Substitutions in a nanobody against a YbaB/EbfC family protein

Target, a YbaB/EbfC family nucleoid-associated protein from unclassified Elusimicrobiota: MFDKMKDMLELKKKAEQLKKELDGLKFASEDSLVKTEVNASLEVLAVEIKGDLDSLDKNKVQESIKENINKAFRNAQLEAAKRAMGMGF

Starting binder, a 119-residue nanobody (VHH): QVQLQESGGGLVQAGGSLRLSCAASERSISNDAVGWYRQAPGKEREFVATIVANGDTEYADSVKGRFTISRDNAKNTVYLQMNSLKPEDTAVYYCAALNLRTRPYIPYWGQGTQVTVSS

Backbone model:
């Protein structure tokens, strides 16, 4: 039961710790056209297109980027939820 | 902001089944990640299962294949179906909800429901 200013300060510290932890957890998804990376804070960190852009189908690359970002985010969301609830707020 | 009420706990013999409910009020949890945690006397609270808004799930290794988490958004309720129960599953079970679209991440907890599995 929270009844003091000290408890509020501890909650703030825990939230800051969680954000730092999630920023450092990375998830990648990759196929023959692209590699994507996100973190558990649900930020896209990188998109790498493989090969020579001039030789690639624009529509296929765009679709591959969307698919791989969303795939990486699925794992990131599960981990973020697990870590946030596990912090004992 | 959100209030969670667990129900469905009780006493059951080993090998039996229970279905826990986590009913939410004051706001919808359809976009929340919802998890179940449990705490046995003298032990730390441990992760059991989670479901995120898109329906993806994760389970603790100790319950995989026996427990299933599910969501009914029309009833604003998340369920934990517990099959093949063991005495080691005895604990108070808590649900928690968290909206991953907002910051900071602060989960809201229910009051818990007791599950007791006798041998």
């Amino acid at each position: 039961m929270f009844d003091k200013m000290k408890d509020m300060l501890e909650l703030k510290k825990k939230a800051e710790q969680l954000k730092k932890e999630l920023d450092g957890l990375k998830f990648a998804s990759e196929d023959s056209l692209v590699k994507t990376e996100v973190n558990a804070s649900l930020e896209v960190l990188a998109v790498e297109i493989k090969g020579d852009l001039d030789s690639l189908d624009k529509n296929k690359v765009q679709e591959s980027i969307k698919e791989n970002i969303n795939k990486a985010f699925r794992n990131a969301q599960l981990e973020a939820a697990k870590r946030a609830m596990g912090m004992g707020f | 902001q959100v209030q969670l009420q667990e129900s469905g706990g009780g006493l059951v013999q080993a090998g039996g089944s229970l279905r826990l409910s986590c009913a939410a009020s004051e706001r919808s949890i359809s976009n929340d990640a919802v998890g179940w945690y449990r705490q046995a006397p003298g032990k730390e609270r441990e992760f059991v299962a989670t479901i995120v808004a898109n329906g993806d799930t994760e389970y603790a290794d100790s319950v995989k294949g026996r427990f299933t988490i599910s969501r009914d958004n029309a009833k604003n309720t998340v369920y934990l179906q517990m099959n093949s129960l063991k005495p080691e599953d005895t604990a108070v079970y808590y649900c928690a909800a968290l909206n991953l679209r907002t910051r900071p991440y602060i989960p809201y907890w229910g009051q818990g429901t007791q599950v007791t599995v006798s041998s």

The site was mostly helical, centred on target Gln77 to Met85, with target Ala15, Leu18 and Leu22 and the loop residues Ser41 and Phe89 also involved. The starting binder met it with CDR2, CDR3 and part of its framework. Numbering is sequential along each chain and follows no antibody scheme. Every structure and binding outcome here was predicted by computation, and none was measured.

Candidate 1. V52A+P107A was made on the starting design, which served as the current lead. Binder Val52 in CDR2 had rested against target Gln77 and Leu78, and binder Pro107 in CDR3 against target Met85 and Phe89. As far as predicted binding went, the pair was detrimental, and it was dropped. The binder could no longer be placed reliably on the target. Lost nonpolar surface was a plausible cause, but this candidate could not separate the two substitutions.

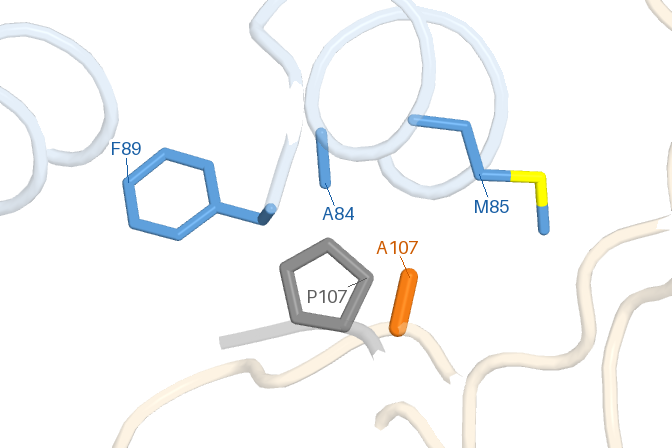
P107A beside target Ala84, Met85 and Phe89, with the old side chain gray, the new one orange and target residues blue. In every panel, a dashed line is a polar contact in that particular model; the text goes by what most predictions agree on, which may be fewer bonds.

Candidate 2. R103G removed a CDR3 arginine that had hydrogen-bonded to the backbone of target Ser41. The predicted outcome was a loss of affinity, and Arg103 stayed. No dependable complex emerged. Glycine may have cost that hydrogen bond while also making the loop more flexible.

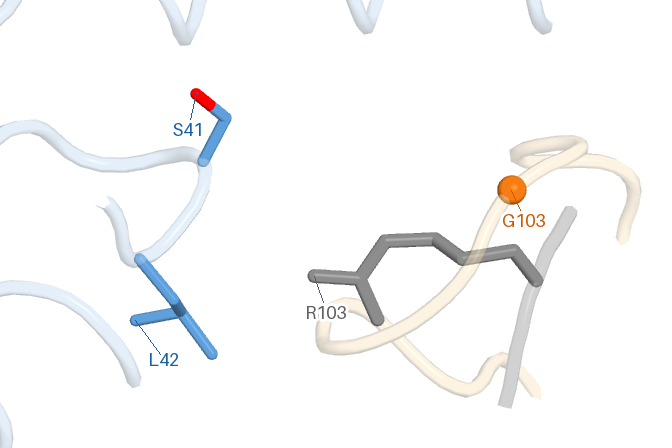
R103G with target Ser41 and Leu42.

Candidate 3. V52Y+T57F put two aromatic rings into CDR2, where binder Val52 had contacted target Gln77 and Leu78 and binder Thr57 had only grazed Leu78. The computed binding outlook was negative, and neither substitution was kept. The binder's placement became uncertain. One or both rings may have been too bulky for the space beside the target helix.

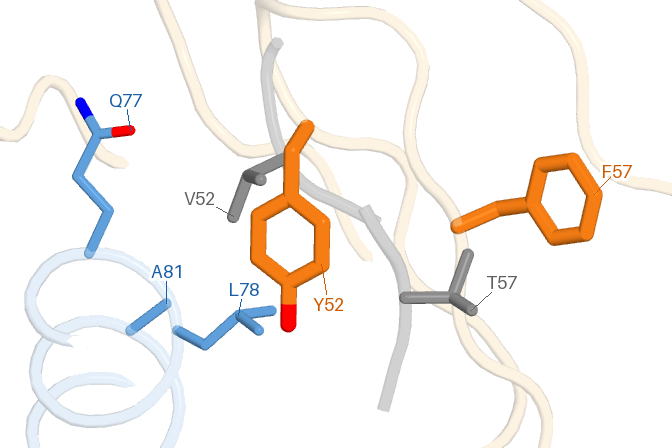
V52Y+T57F with target Gln77, Leu78 and Ala81.

Candidate 4. P107A, this time alone, replaced the binder proline lying against target Met85 and Phe89. The modelled verdict was unfavorable, leaving the current lead in place. Again there was no trustworthy pose, so this substitution was enough to do harm without V52A. Proline supplies a compact nonpolar ring and restricts the backbone, and either property could have mattered.

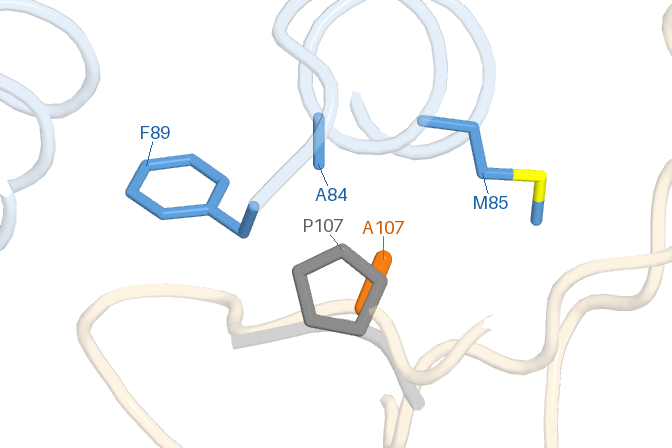
P107A with target Ala84, Met85 and Phe89.

Candidate 5. P107I offered target Met85 and Phe89 a larger hydrophobic side chain in place of the same proline. Modelling suggested that it hindered recognition of the target, and it was set aside. New contacts could not be assigned with confidence. Since neither alanine nor isoleucine stood in for proline, its shape or backbone restraint seemed more important than hydrophobicity alone.

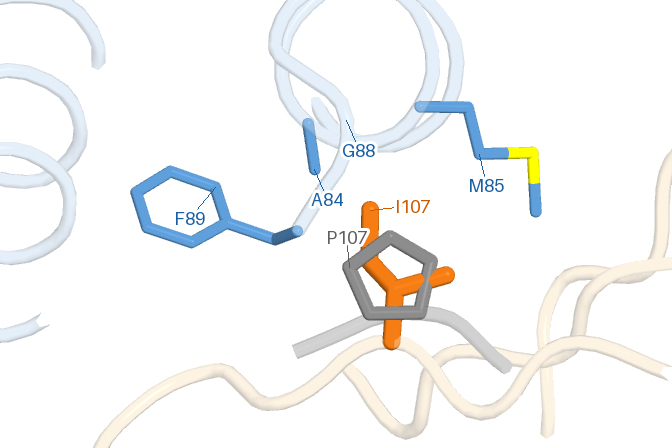
P107I with target Ala84, Met85, Gly88 and Phe89.

Candidate 6. L98Q introduced an amide in CDR3, where binder Leu98 had made only glancing contact with target Ala81, Ala84 and Met85. For predicted binding, the substitution was strongly detrimental, and it was rejected. No reliable bound arrangement was found. Those target side chains are nonpolar, so a glutamine buried among them would probably give up water without gaining good hydrogen-bond partners.

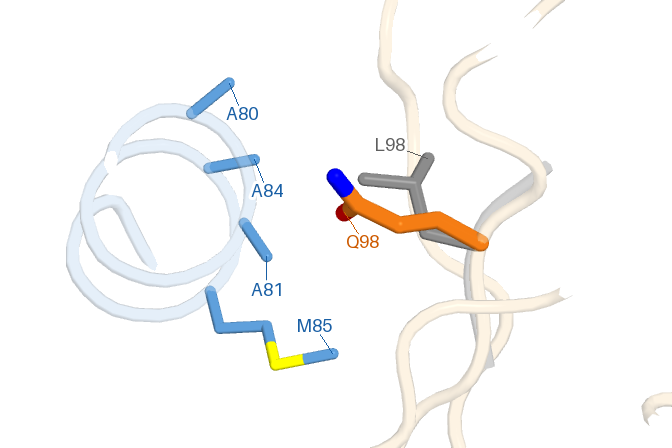
L98Q with target Ala80, Ala81, Ala84 and Met85.

Candidate 7. L98V shortened the same binder leucine at the edge of target Ala81, Ala84 and Met85. The predicted outcome was a gain of affinity, and this candidate became the current lead. Val98 settled against target Ala84 and Met85, and elsewhere binder Asp56 gained a salt bridge to target Arg74. A compact side chain that remained nonpolar apparently let the binder seat better on the helix.

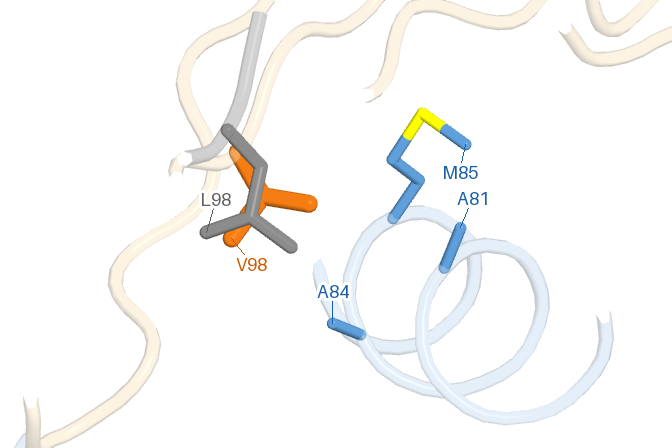
L98V with target Ala81, Ala84 and Met85.

Candidate 8. V34L+V52I enlarged two binder valines: Val34 in CDR1 had brushed target Met85, and Val52 had lain against target Gln77 and Leu78. The computed outlook was positive, and both joined L98V in the current lead. Leu34 and Ile52 kept the same partners. Binder Asp56 shifted its packing from target Arg74 to Leu78, while binder Glu58 stopped packing against target Lys82 and neared the like-charged target Glu79. Both salt bridges survived. These mixed changes did not explain the gain, and neither substitution could be credited alone.

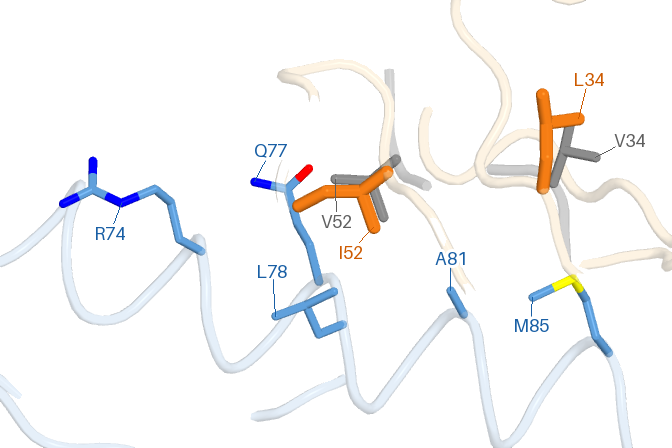
V34L+V52I with target Arg74, Gln77, Leu78, Ala81 and Met85.

Candidate 9. E58W replaced the CDR2 glutamate that had formed a salt bridge with target Lys82 while sitting near target Glu79. The predicted verdict was unfavorable, so Glu58 was retained. Trp58 spread across target Leu78, Glu79 and Lys82, and binder Asp56 lost its contact with Leu78. The new packing and the relief of charge repulsion apparently did not repay the lost salt bridge.

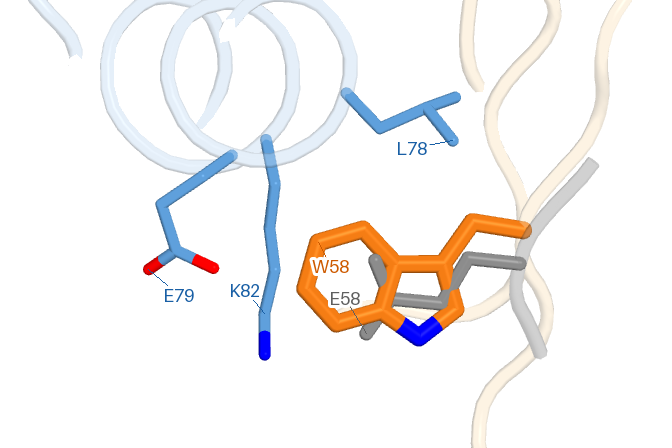
E58W with target Leu78, Glu79 and Lys82.

Candidate 10. Y105N exchanged a CDR3 tyrosine, which had leaned on target Leu18, Leu22 and Ala84, for a small polar residue. Modelling suggested little effect on recognition, and the current lead was unchanged. Asn105 only skimmed the two leucines. Binder Glu58 gained packing with target Lys82, and binder Trp109 traded target Phe89 for Gly88, while binder Val98 and Pro107 lost target Met85 and Met87, respectively. The aromatic ring seemed to offer little net benefit despite its contacts.

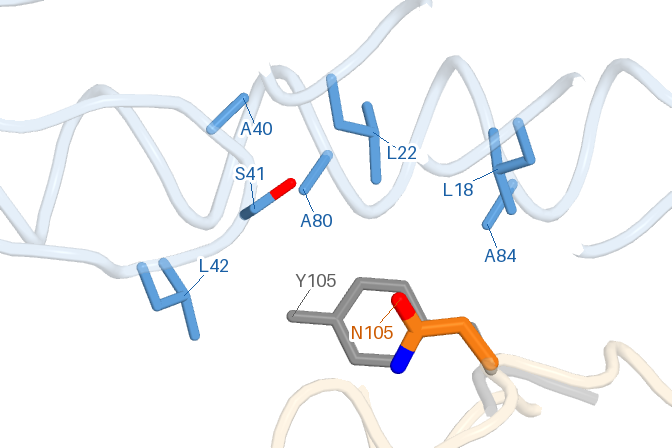
Y105N with nearby target residues, including Leu18, Leu22 and Ala84.

Candidate 11. A33S added a hydroxyl to a CDR1 alanine that had sat against target Ala81. As far as computed binding went, it was about neutral and was not carried forward. Ser33 lightly touched target Ala81 and Met85. Binder Tyr94 reached target Phe89, and binder Trp109 gained target Gly88 and exchanged its packing on target Met85 for a hydrogen bond to that residue's backbone. Serine was probably small enough to be accommodated.

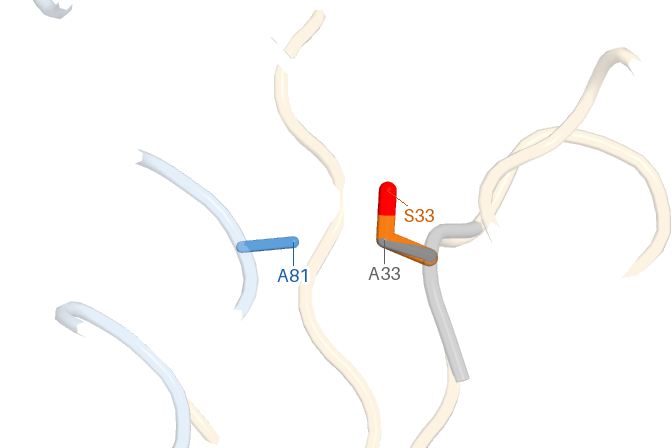
A33S with target Ala81.

Candidate 12. D56M+E58W removed two acids from CDR2. Binder Asp56 had paired with target Arg74 and contacted Leu78, and binder Glu58 had paired with target Lys82 near Glu79. The predicted outcome was a large loss of affinity, and both acids stayed. Met56 lay against target Arg74 and Leu78, and Trp58 against Leu78, with both salt bridges gone. The drop exceeded that for E58W alone, suggesting that Asp56 made its own contribution and that hydrophobic contact was a poor replacement for charge pairing here.

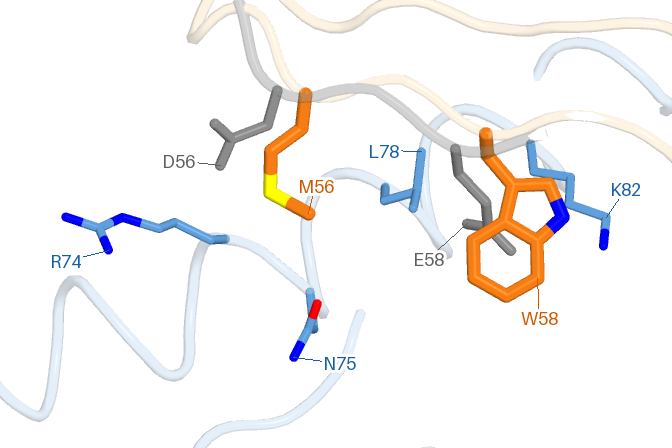
D56M+E58W with target Arg74, Asn75, Leu78 and Lys82.

Candidate 13. P107M put a long, flexible side chain in place of binder Pro107, which in the current lead contacted target Ala84, Met87 and Phe89. The modelled outlook was strongly negative, and the candidate was discarded. Met107 kept Ala84 and Met87 but not Phe89. Binder Val98 also lost target Met85, although binder Trp109 gained target Gly88. Together with the alanine and isoleucine results, this suggested that proline held CDR3 in a shape suited to the site.

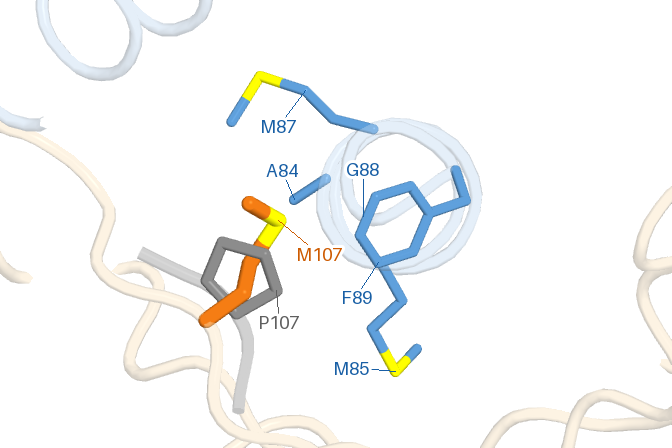
P107M with target Ala84, Met85, Met87, Gly88 and Phe89.

Candidate 14. L100S replaced the CDR3 leucine that had covered target Gln77, Ala80 and Ala81. The computed verdict was strongly unfavorable, and Leu100 remained. Ser100 made no lasting contact with the target. Alanines leave a shallow nonpolar patch on a helix, which serine was probably too short and too polar to cover.

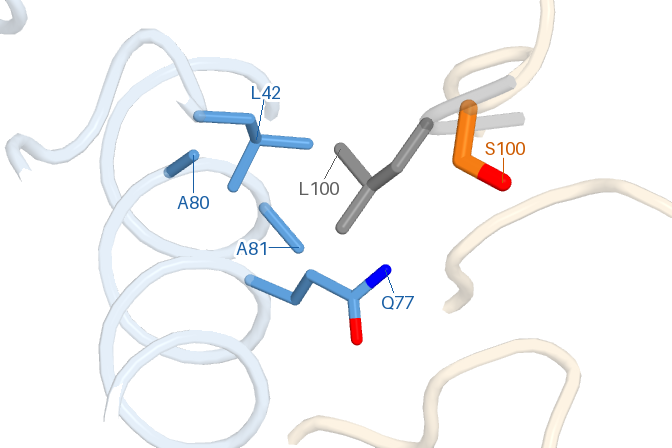
L100S with target Leu42, Gln77, Ala80 and Ala81.

Candidate 15. I106T placed a smaller, more polar residue in CDR3, where binder Ile106 had touched target Leu11. Modelling suggested that recognition was essentially unaffected, and the current lead kept isoleucine. Thr106 had no consistent target partner. The Leu11 contact therefore appeared to be worth much less than the patch under binder Leu100.

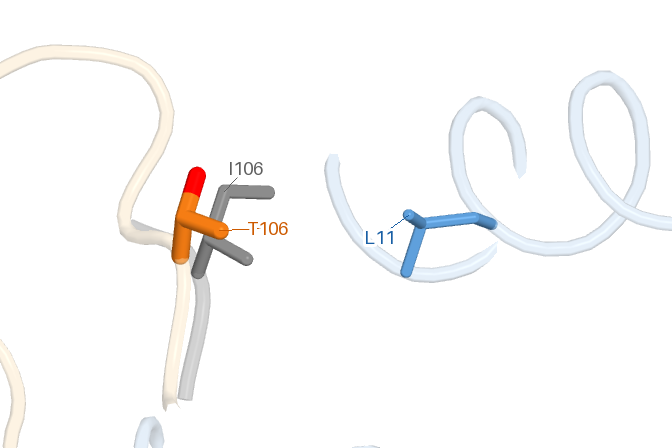
I106T with target Leu11.

Candidate 16. Y105V swapped the binder tyrosine against target Leu18, Leu22 and Ala84 for a small branched hydrophobe. For predicted binding it was beneficial, and it entered the current lead. Val105 retained only Leu18, but new packing appeared between binder Arg101 and target Leu42, binder Ile106 and target Phe89, and binder Glu58 and target Lys82. Binder Asp56 and Pro107 lost target Leu78 and Met87, respectively. Removing the ring may have let neighbouring residues settle, while valine, unlike asparagine, preserved a nonpolar contact with Leu18.

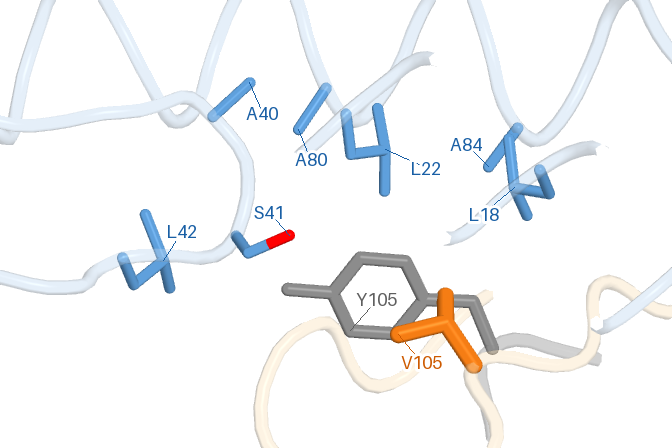
Y105V with nearby target residues, including Leu18, Leu22, Leu42 and Ala84.

Candidate 17. A33V+A96L enlarged two binder alanines. Ala33 by then only grazed target Ala81 and Met85, and Ala96 in CDR3 sat against Met85. The predicted outcome was a large loss of affinity, and both alanines were kept. Val33 contacted target Gln77 and Ala81, whereas Leu96 scarcely reached Ala81 and Met85. Despite some new packing elsewhere, binder framework Tyr37 lost its hydrogen bonds to the backbone of target Lys82 and Gly86, along with its packing on Gly86. Bulk at either position, or both, may have pushed the helix away from the framework.

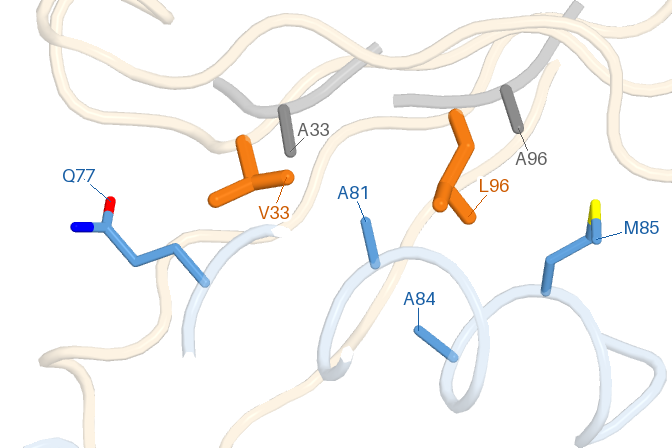
A33V+A96L with target Gln77, Ala81, Ala84 and Met85.

Candidate 18. V98I added one carbon to the binder valine resting on target Ala84 and Met85. The computed outlook was negative, and Val98 stayed. Ile98 kept both partners and added target Ala81. Binder Asp56 regained target Leu78, but binder Arg101 lost target Leu42. Because leucine had also ranked below valine, the likely explanation was a size limit, with extra bulk disturbing the fit of the rest of CDR3.

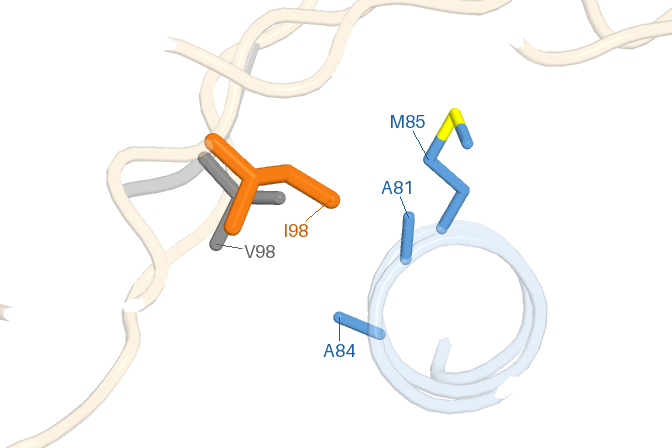
V98I with target Ala81, Ala84 and Met85.

The best design overall was candidate 16, carrying V34L+V52I+L98V+Y105V. Its predicted binding ranked far above that of the start, and its interface was modelled with moderate confidence.

Final sequence: QVQLQESGGGLVQAGGSLRLSCAASERSISNDALGWYRQAPGKEREFVATIIANGDTEYADSVKGRFTISRDNAKNTVYLQMNSLKPEDTAVYYCAAVNLRTRPVIPYWGQGTQVTVSS

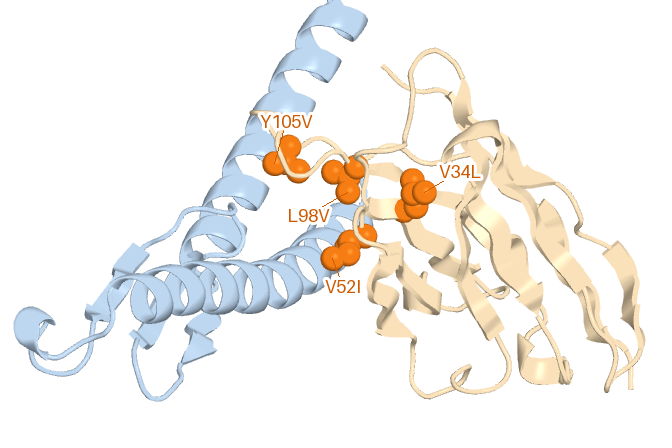
The whole final complex, with the target pale blue, the binder pale orange and the side chains that differ from the start as orange spheres.

The predictions favored a binder that fitted closely against the nonpolar helix face formed by target Ala80, Ala81, Ala84 and Met85. On the binder, that meant a compact valine at 98, a substantial hydrophobe such as leucine at 100 and proline at 107, with a small nonpolar residue at 105 facing target Leu18. Around this core they favored acids at binder 56 and 58 opposite target Arg74 and Lys82, and binder Arg103 beside the backbone of target Ser41. Binder Leu34 and Ile52 were favored as a pair. Framework Tyr37, Phe47 and Trp109 also lined the interface, though they were never varied.

The predictions argued against polar residues at binder 98 or 100, replacing Pro107, glycine at 103, and trading the salt bridges for hydrophobic bulk. They also disfavored paired aromatics at 52 and 57 and enlarging 33 and 96 together, whereas serine at 33, asparagine at 105 and threonine at 106 were each tolerated. On this target, modelled binding depended more on side chains of suitable size and charge than on how much of the surface each one touched.